The target is a thioredoxin homolog.

Target sequence: MKQIHTYDELQTFLQKNEKALIYVMTTGCTVCHADYPKVKDIVANTHIPSIYLLADKIPEAAGQLSLFSSPVVILFNHEKEYHRQARILDFDMLKLRISQLLQEY

Starting nanobody, numbered sequentially along its chain: QWQLVESGGGLVQAGGSLRLSCTASGFTISSRDMAWYRQTAGNEREWVAFINTGGDAGYAKSVKGRFTISRDNAKNTVYLQMNSLKPEDTAVYYCATDRDEDGYFSAYPYWGQGTPVTVSS

Predicted structure:
């Protein structure tokens, strides 16, 4: 997963990818680092376009997407939020929601 | 029971200033990111400002340079200093934070009741 550093990069990524996953971390978040390999494996197996960001380093993204905690995973369909989980991630649900998203259209 | 109570709204002439306050009860803000949003009739809520626990702040393009978010953890209060107000700043202003309810965490923010601001031309 590629890291982005600005809200403009996030907007560009969403514009270029109709179906996308955003993984949100914060600096020093132990759970975020423990969950990162699990999200990365799901992304690799499903081929969904994905990026990650540090919400504490991008306050504009935190405000625009209401990122008040970490980790957060968000699925987008045509730049609109499709699914969101925060803090305690359900990886079985995430796999299911990605499968559903990729079947849309 | 969690509460966020916004205050300090009112009627002000264009070019004027207001200071909004948001006081939390039932929880402490010291370990929480805080934000201000605003809403006009018939429109979706618009982000205004965000402040993390470390005091780093971000602002929407439309208010940057005019508004300042700050926090006073000892008073359990977040502020929005609004300077050089314009009629397009007219809205109901809400403070927000994460939602953490007894073992169930929502991915969506918890909102206060709102304080109305009217900027006359």
């Amino acid at each position: 997963m590629k890291q982005i550093h600005t809200y403009d990069e996030l907007q560009t990524f969403l514009q270029k990818n109709e179906k996308a996953l955003i993984y949100v971390m914060t600096t020093g978040c132990t759970v975020c680092h423990a969950d990162y390999p699990k999200v990365k494996d799901i992304v690799a197996n499903t081929h969904i376009p994905s990026i990650y960001l540090l919400a504490d380093k991008i306050p504009e993204a935190a405000g625009q997407l209401s990122l008040f905690s970490s980790p957060v995973v968000i699925l987008f369909n045509h730049e609109k939020e499709y699914h969101r989980q925060a803090r305690i991630l359900d990886f079985d649900m995430l796999k299911l929601r990605i499968s559903q998203l990729l079947q849309e259209y | 029971q969690w509460q966020l109570v916004e205050s300090g709204g009112g009627l002000v002439q264009a070019g004027g200033s207001l200071r909004l306050s948001c006081t939390a009860s039932g929880f402490t803000i010291s370990s929480r990111d805080m934000a201000w949003y605003r809403q006009t009739a018939g429109n979706e809520r618009e982000w205004v400002a965000f402040i993390n626990t470390g005091g780093d702040a971000g602002y929407a393009k439309s208010v940057k340079g005019r508004f300042t978010i700050s926090r006073d953890n000892a008073k359990n209060t977040v502020y929005l200093q609004m300077n050089s107000l314009k009629p397009e700043d007219t809205a109901v202003y809400y403070c927000a934070t994460d939602r953490d309810e007894d073992g169930y965490f929502s991915a969506y923010p918890y909102w206060g009741q709102g304080t109305p601001v009217t900027v006359s031309s």

All structures and binding effects described here are computed, and none has been measured.

## Variant 1

What does D33V, in the binder's CDR1, do?

Prediction: Computed binding goes down sharply. D33 only grazes target L67 and F68, yet with valine the binder has no reliable pose. A nonpolar side chain might seem to suit these neighbours, so the contacts do not explain the loss. The starting design remains the template, the best design so far and the basis for the next variant.

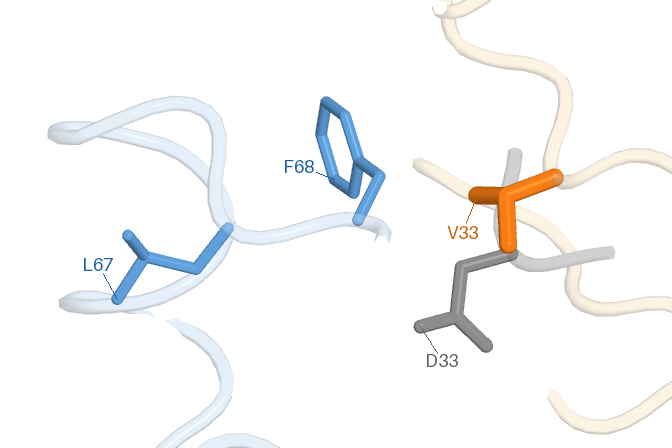
D33V beside target L67 and F68, with the old side chain gray, the new one orange and target residues blue. In every panel, a dashed line is a polar contact in that particular model; a bond that most other predictions lack is treated as absent in the text.

## Variant 2

How does D98W+D100Q in CDR3 fare?

Prediction: The variant is predicted to bind far worse. In the template, D98 rests against target F68 and D100 forms a salt bridge with target R87; afterwards, no convincing complex emerges. Tryptophan's bulk or the loss of two negative charges could be responsible.

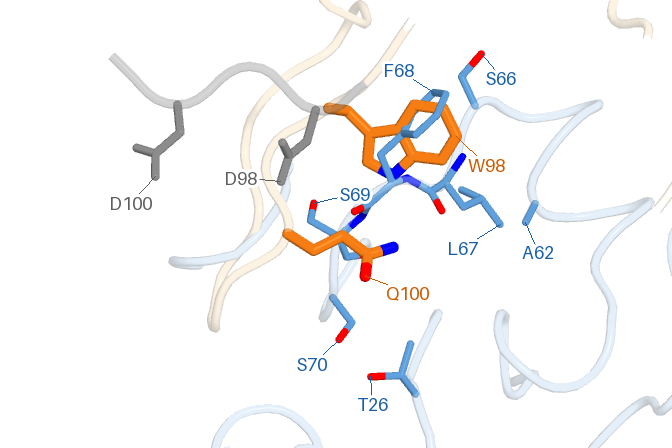
D98W+D100Q laid onto the template's pose, with target T26, A62 and S66 through S70.

## Variant 3

What follows from G58I in CDR2?

Prediction: The modelled interface deteriorates severely. G58 lies at the edge of contact with target P59, and the isoleucine variant cannot be placed with confidence. Glycine may provide clearance or a backbone shape that larger residues cannot.

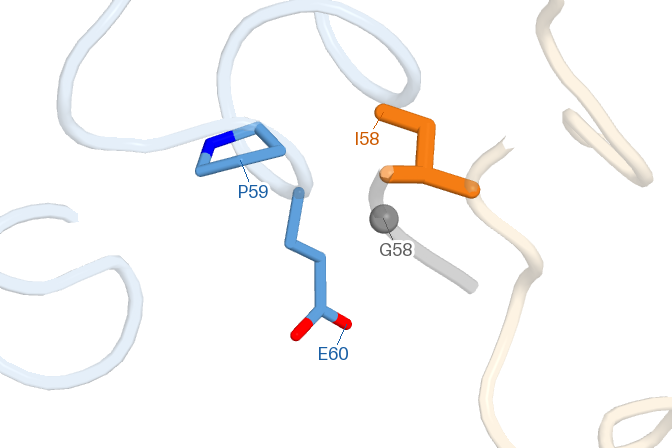
G58I near target P59 and E60.

## Variant 4

What happens with D33P+D100S, spanning CDR1 and CDR3?

Prediction: Computed binding goes up, and this becomes the template. P33 packs against target F68, which aspartate only brushed, while S100 gives up the salt bridge to target R87 and finds no steady partner. Proline's compact, nonpolar ring plausibly suits the aromatic F68, though the two mutations' effects cannot be separated.

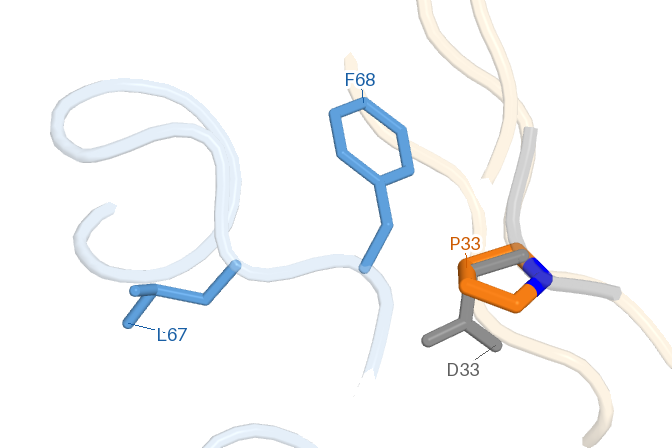
D33P beside target L67 and F68.

## Variant 5

How does Y59F+S106L, in CDR2 and CDR3, compare with the template?

Prediction: It is predicted to bind much worse. Binder Y59 and S106 have only marginal contact with target E60 and A86, respectively, but the variant loses any dependable pose. Both mutations remove a hydroxyl that might support the binder's own structure; the target contacts offer little explanation.

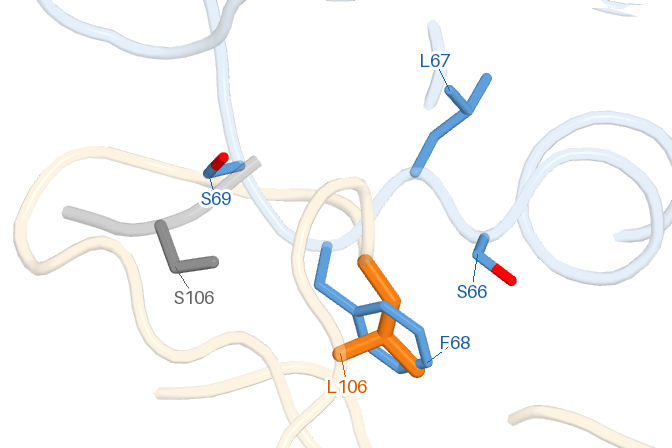
S106L laid onto the template's pose, near target S66 through S69.

## Variant 6

What is the effect of P109Q in CDR3?

Prediction: Computed binding falls steeply. P109 sits against target S66 and F68, whereas the glutamine variant has no trustworthy placement. Proline may both supply a packing surface and restrain the loop, jobs for which a flexible polar side chain is poorly suited.

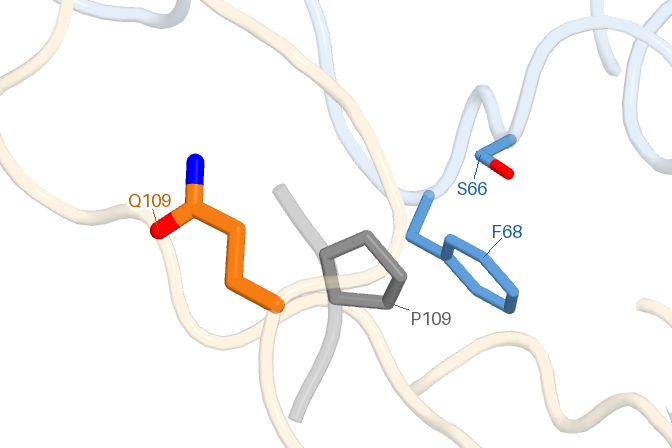
P109Q laid onto the template's pose, beside target S66 and F68.

## Variant 7

Where does P33M+S106V, in CDR1 and CDR3, lead?

Prediction: The modelled interface deteriorates. M33 still packs against target F68, and V106, like serine, hardly reaches target A86. These unchanged contacts leave the decline unexplained, although losing proline's rigidity is one possibility.

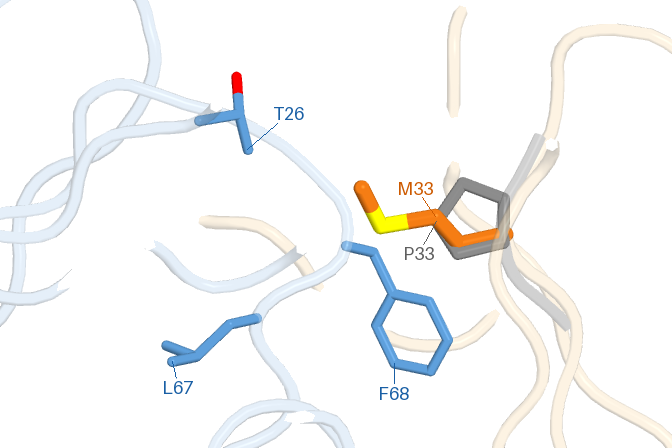
P33M with target T26, L67 and F68.

## Variant 8

What does P109N do in CDR3?

Prediction: This variant is predicted to bind far worse. Proline's packing against target S66 and F68 gives way to an uncertain pose. Asparagine is shorter than glutamine yet fares similarly, suggesting that the missing ring matters more than the length of its polar replacement.

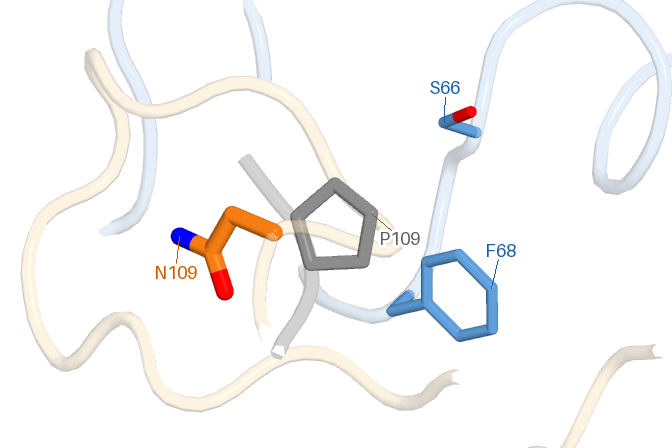
P109N laid onto the template's pose, beside target S66 and F68.

## Variant 9

How does the binder respond to G58R+Y108G, in CDR2 and CDR3?

Prediction: Computed binding drops heavily. In the template, G58 skims target P59, while Y108 hydrogen-bonds to target E81 and lies against R84. The variant has no credible pose. Crowding at position 58 and removal of the tyrosine side chain are both plausible causes.

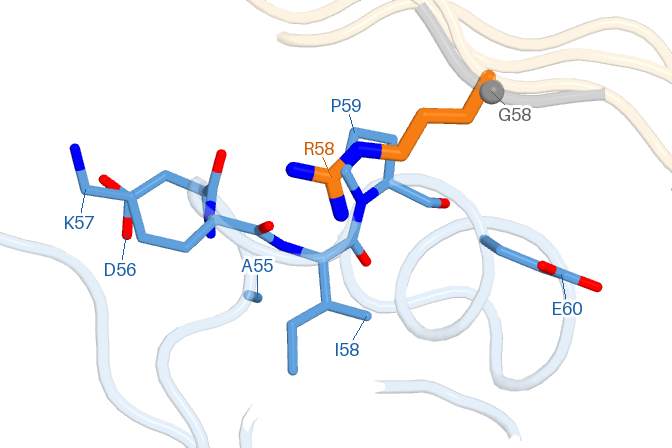
G58R laid onto the template's pose, near target A55 through E60.

## Variant 10

What comes of F50Y in CDR2?

Prediction: The modelled interface improves, and Y50 joins the template. Its ring keeps phenylalanine's contacts with target P59, A62, G63 and F68, while its hydroxyl adds a hydrogen bond to the backbone of target L67. Elsewhere, binder K61 gains a salt bridge with target D8. The likely lesson is that a polar group pays off when it finds a partner without disturbing existing packing.

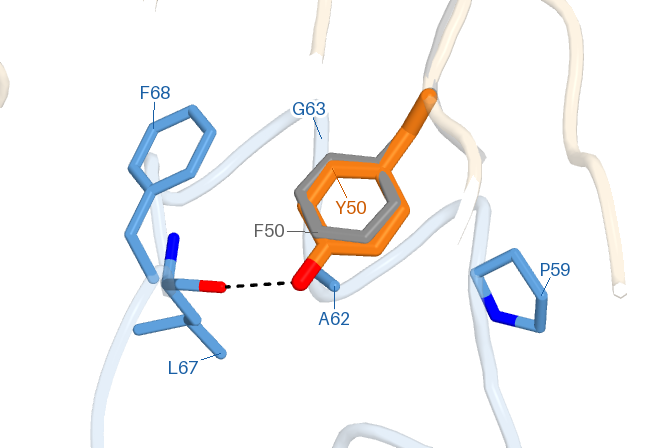
F50Y among target P59, A62, G63, L67 and F68.

## Variant 11

How does Y50F+S100E, in CDR2 and CDR3, turn out?

Prediction: Computed binding goes down. F50 loses the hydrogen bond to target L67 and the packing against P59, and the backbone of binder A107 loses a hydrogen bond to target R84. Despite its negative charge, E100 makes only glancing contact with target R87, as serine did. The result fits a useful role for the Y50 hydroxyl, though S100E may contribute.

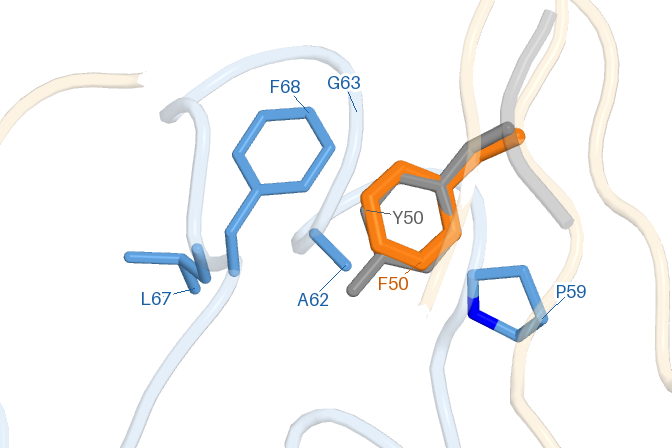
Y50F among target P59, A62, G63, L67 and F68.

## Variant 12

What results from G58Y+F105H, in CDR2 and CDR3?

Prediction: The modelled interface deteriorates greatly. Y58 packs against target P59, which glycine scarcely met, but H105 trades phenylalanine's packing against target R87 and I88 for a faint contact with R84. Binder Y104 gains contact with target D90. However, Y50 loses its packing against target G63 and its hydrogen bond to L67, and binder N52 loses its bond to the backbone of target D56. Such scattered changes suggest that the binder shifts.

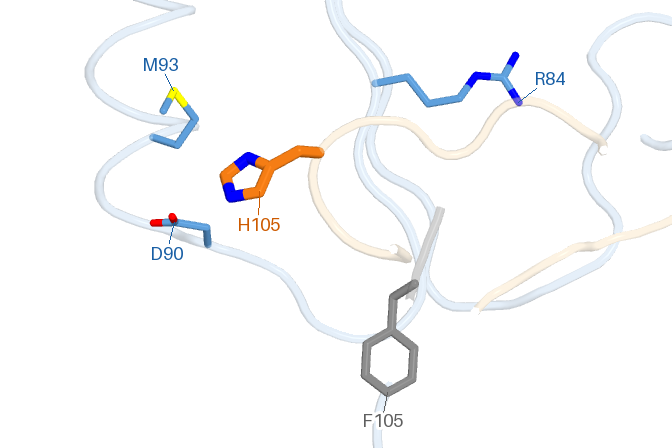
F105H with the old binder laid onto the new pose, near target R84, D90 and M93.

## Variant 13

What does M34L in CDR1 do?

Prediction: Computed binding stays about level, and the template keeps M34. Methionine and leucine each make only slight contact with target F68. Exchanging similarly sized nonpolar residues here probably changes little that the target encounters.

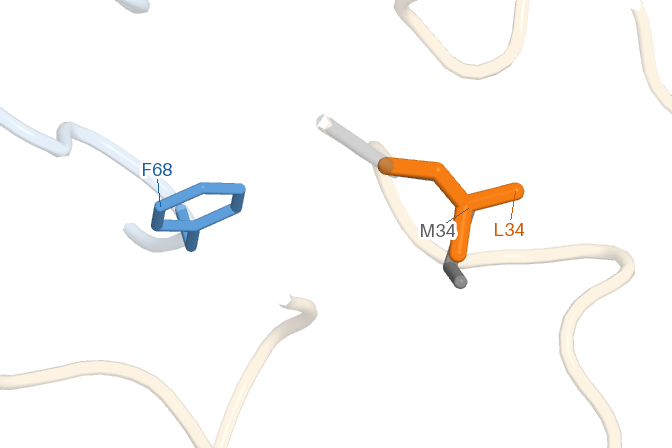
M34L near target F68.

## Variant 14

How does G58E+Y108K, in CDR2 and CDR3, fare?

Prediction: It is predicted to bind worse. E58 presses against target P59 and E60, which glycine only skimmed, bringing two negative charges together. K108 keeps neither tyrosine's hydrogen bond to target E81 nor its packing against R84. Binder N52, K61 and A107 also lose their polar links to target D56, D8 and R84, respectively. Charge repulsion and the missing aromatic ring may both contribute.

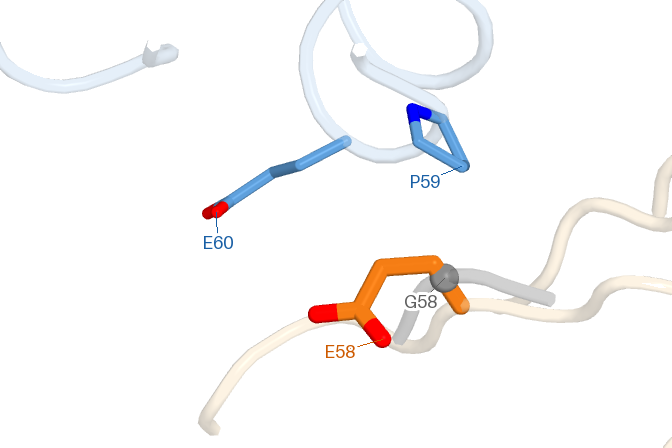
G58E beside target P59 and E60.

## Variant 15

What happens with D56M+D98R, in CDR2 and CDR3?

Prediction: The variant is predicted to bind better and becomes the template. Binder D56 hardly reached target D56 and P59, whereas M56 packs against P59. R98 keeps the contact with target F68 and adds S69, but replaces the template's salt bridge to target R87 with a close approach of like charges. Binder F105 also loses contact with target I88. The added packing, and perhaps removal of an acid near the target's own D56, appears to outweigh these costs, though neither mutation can be credited alone.

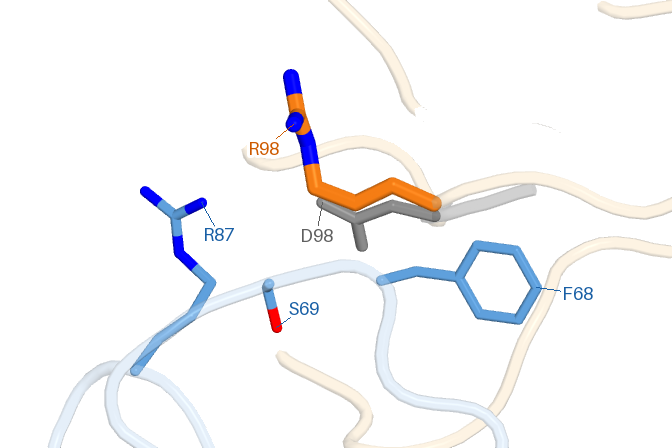
D98R with target F68, S69 and R87.

## Variant 16

What is the effect of M56D+A57V in CDR2?

Prediction: Computed binding goes down a long way. In the template, M56 lies against target P59 and A57 just grazes it; the variant has no well-defined pose. Restoring aspartate removes a nonpolar surface, while valine adds bulk next door, and either could matter.

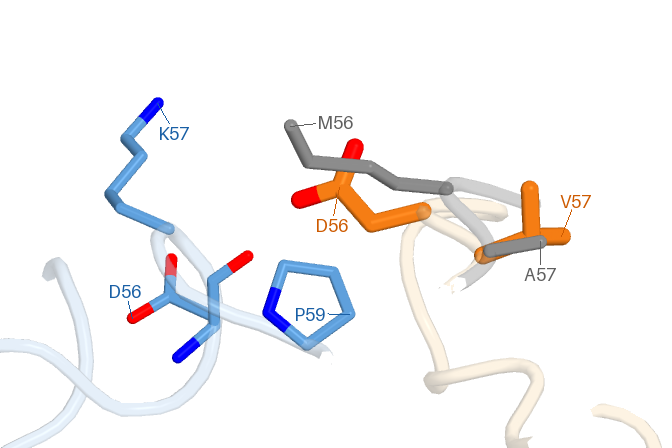
M56D+A57V laid onto the template's pose, near target D56, K57 and P59.

## Variant 17

What does A57V in CDR2 do alone?

Prediction: The modelled interface deteriorates sharply, so A57 stays. Valine, like alanine, only brushes target P59, and the contacts do not account for the drop. Its branched side chain may strain the loop. This mutation could by itself explain the previous variant's decline.

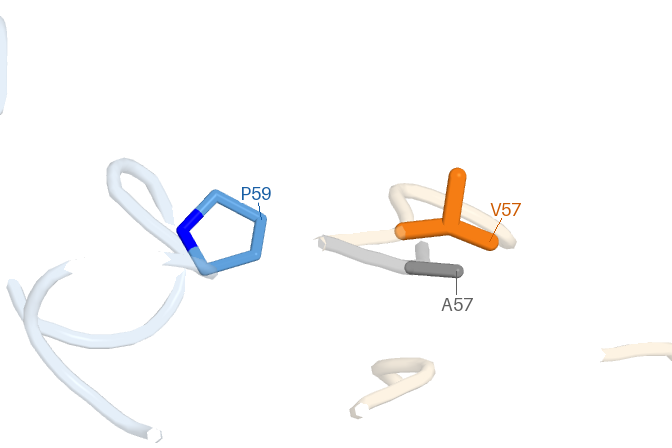
A57V near target P59.

## The resulting design

The best design is variant 15, carrying D33P+F50Y+D56M+D98R+D100S. It is predicted to bind far better than the starting nanobody, and its interface is modelled with confidence.

Final sequence: QWQLVESGGGLVQAGGSLRLSCTASGFTISSRPMAWYRQTAGNEREWVAYINTGGMAGYAKSVKGRFTISRDNAKNTVYLQMNSLKPEDTAVYYCATRRSEDGYFSAYPYWGQGTPVTVSS

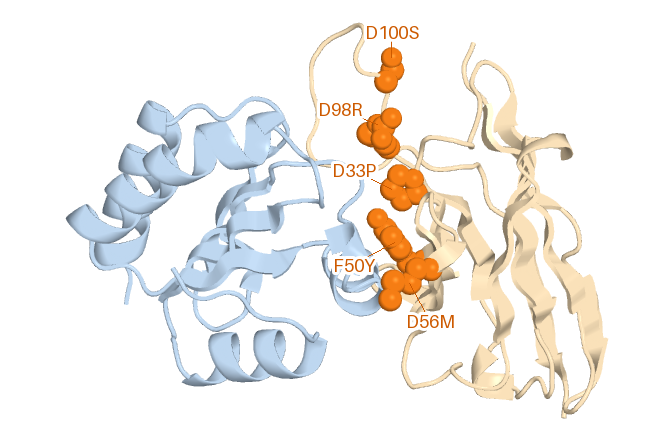
The whole final complex, with the target pale blue, the binder pale orange and side chains that differ from the start as orange spheres.

## What this target wants

The predictions favor surrounding target F68 with rings and other packing surfaces, supplied by binder P33, A35, Y37, Y50, R98 and P109. Tyrosine suits positions 37 and 50, where it also makes hydrogen bonds: Y37 to target S66 and the G63 backbone, and Y50 to the target's L67 backbone. F50Y is the only gain traced to a single mutation.

Beside this core, the favored design sets the large framework ring of W47 against target E60, G63 and Q64, nonpolar M56 against target P59, and polar N52 at the backbone of target D56. In CDR3, aromatic F105 and acidic E101 engage target R87, the latter through a salt bridge, while small A107 and aromatic Y108 cover target R84. An acid at binder position 98 or 100 appears dispensable.

The predictions argue against valine at binder positions 33 and 57, polar amides in place of P109, and larger residues at G58, where every variant tried fares worse. Replacing F105 or Y108 also looks risky, although each is changed only alongside G58. Light contact with the target does not make a position free to change: the models favor keeping A57 and G58 small.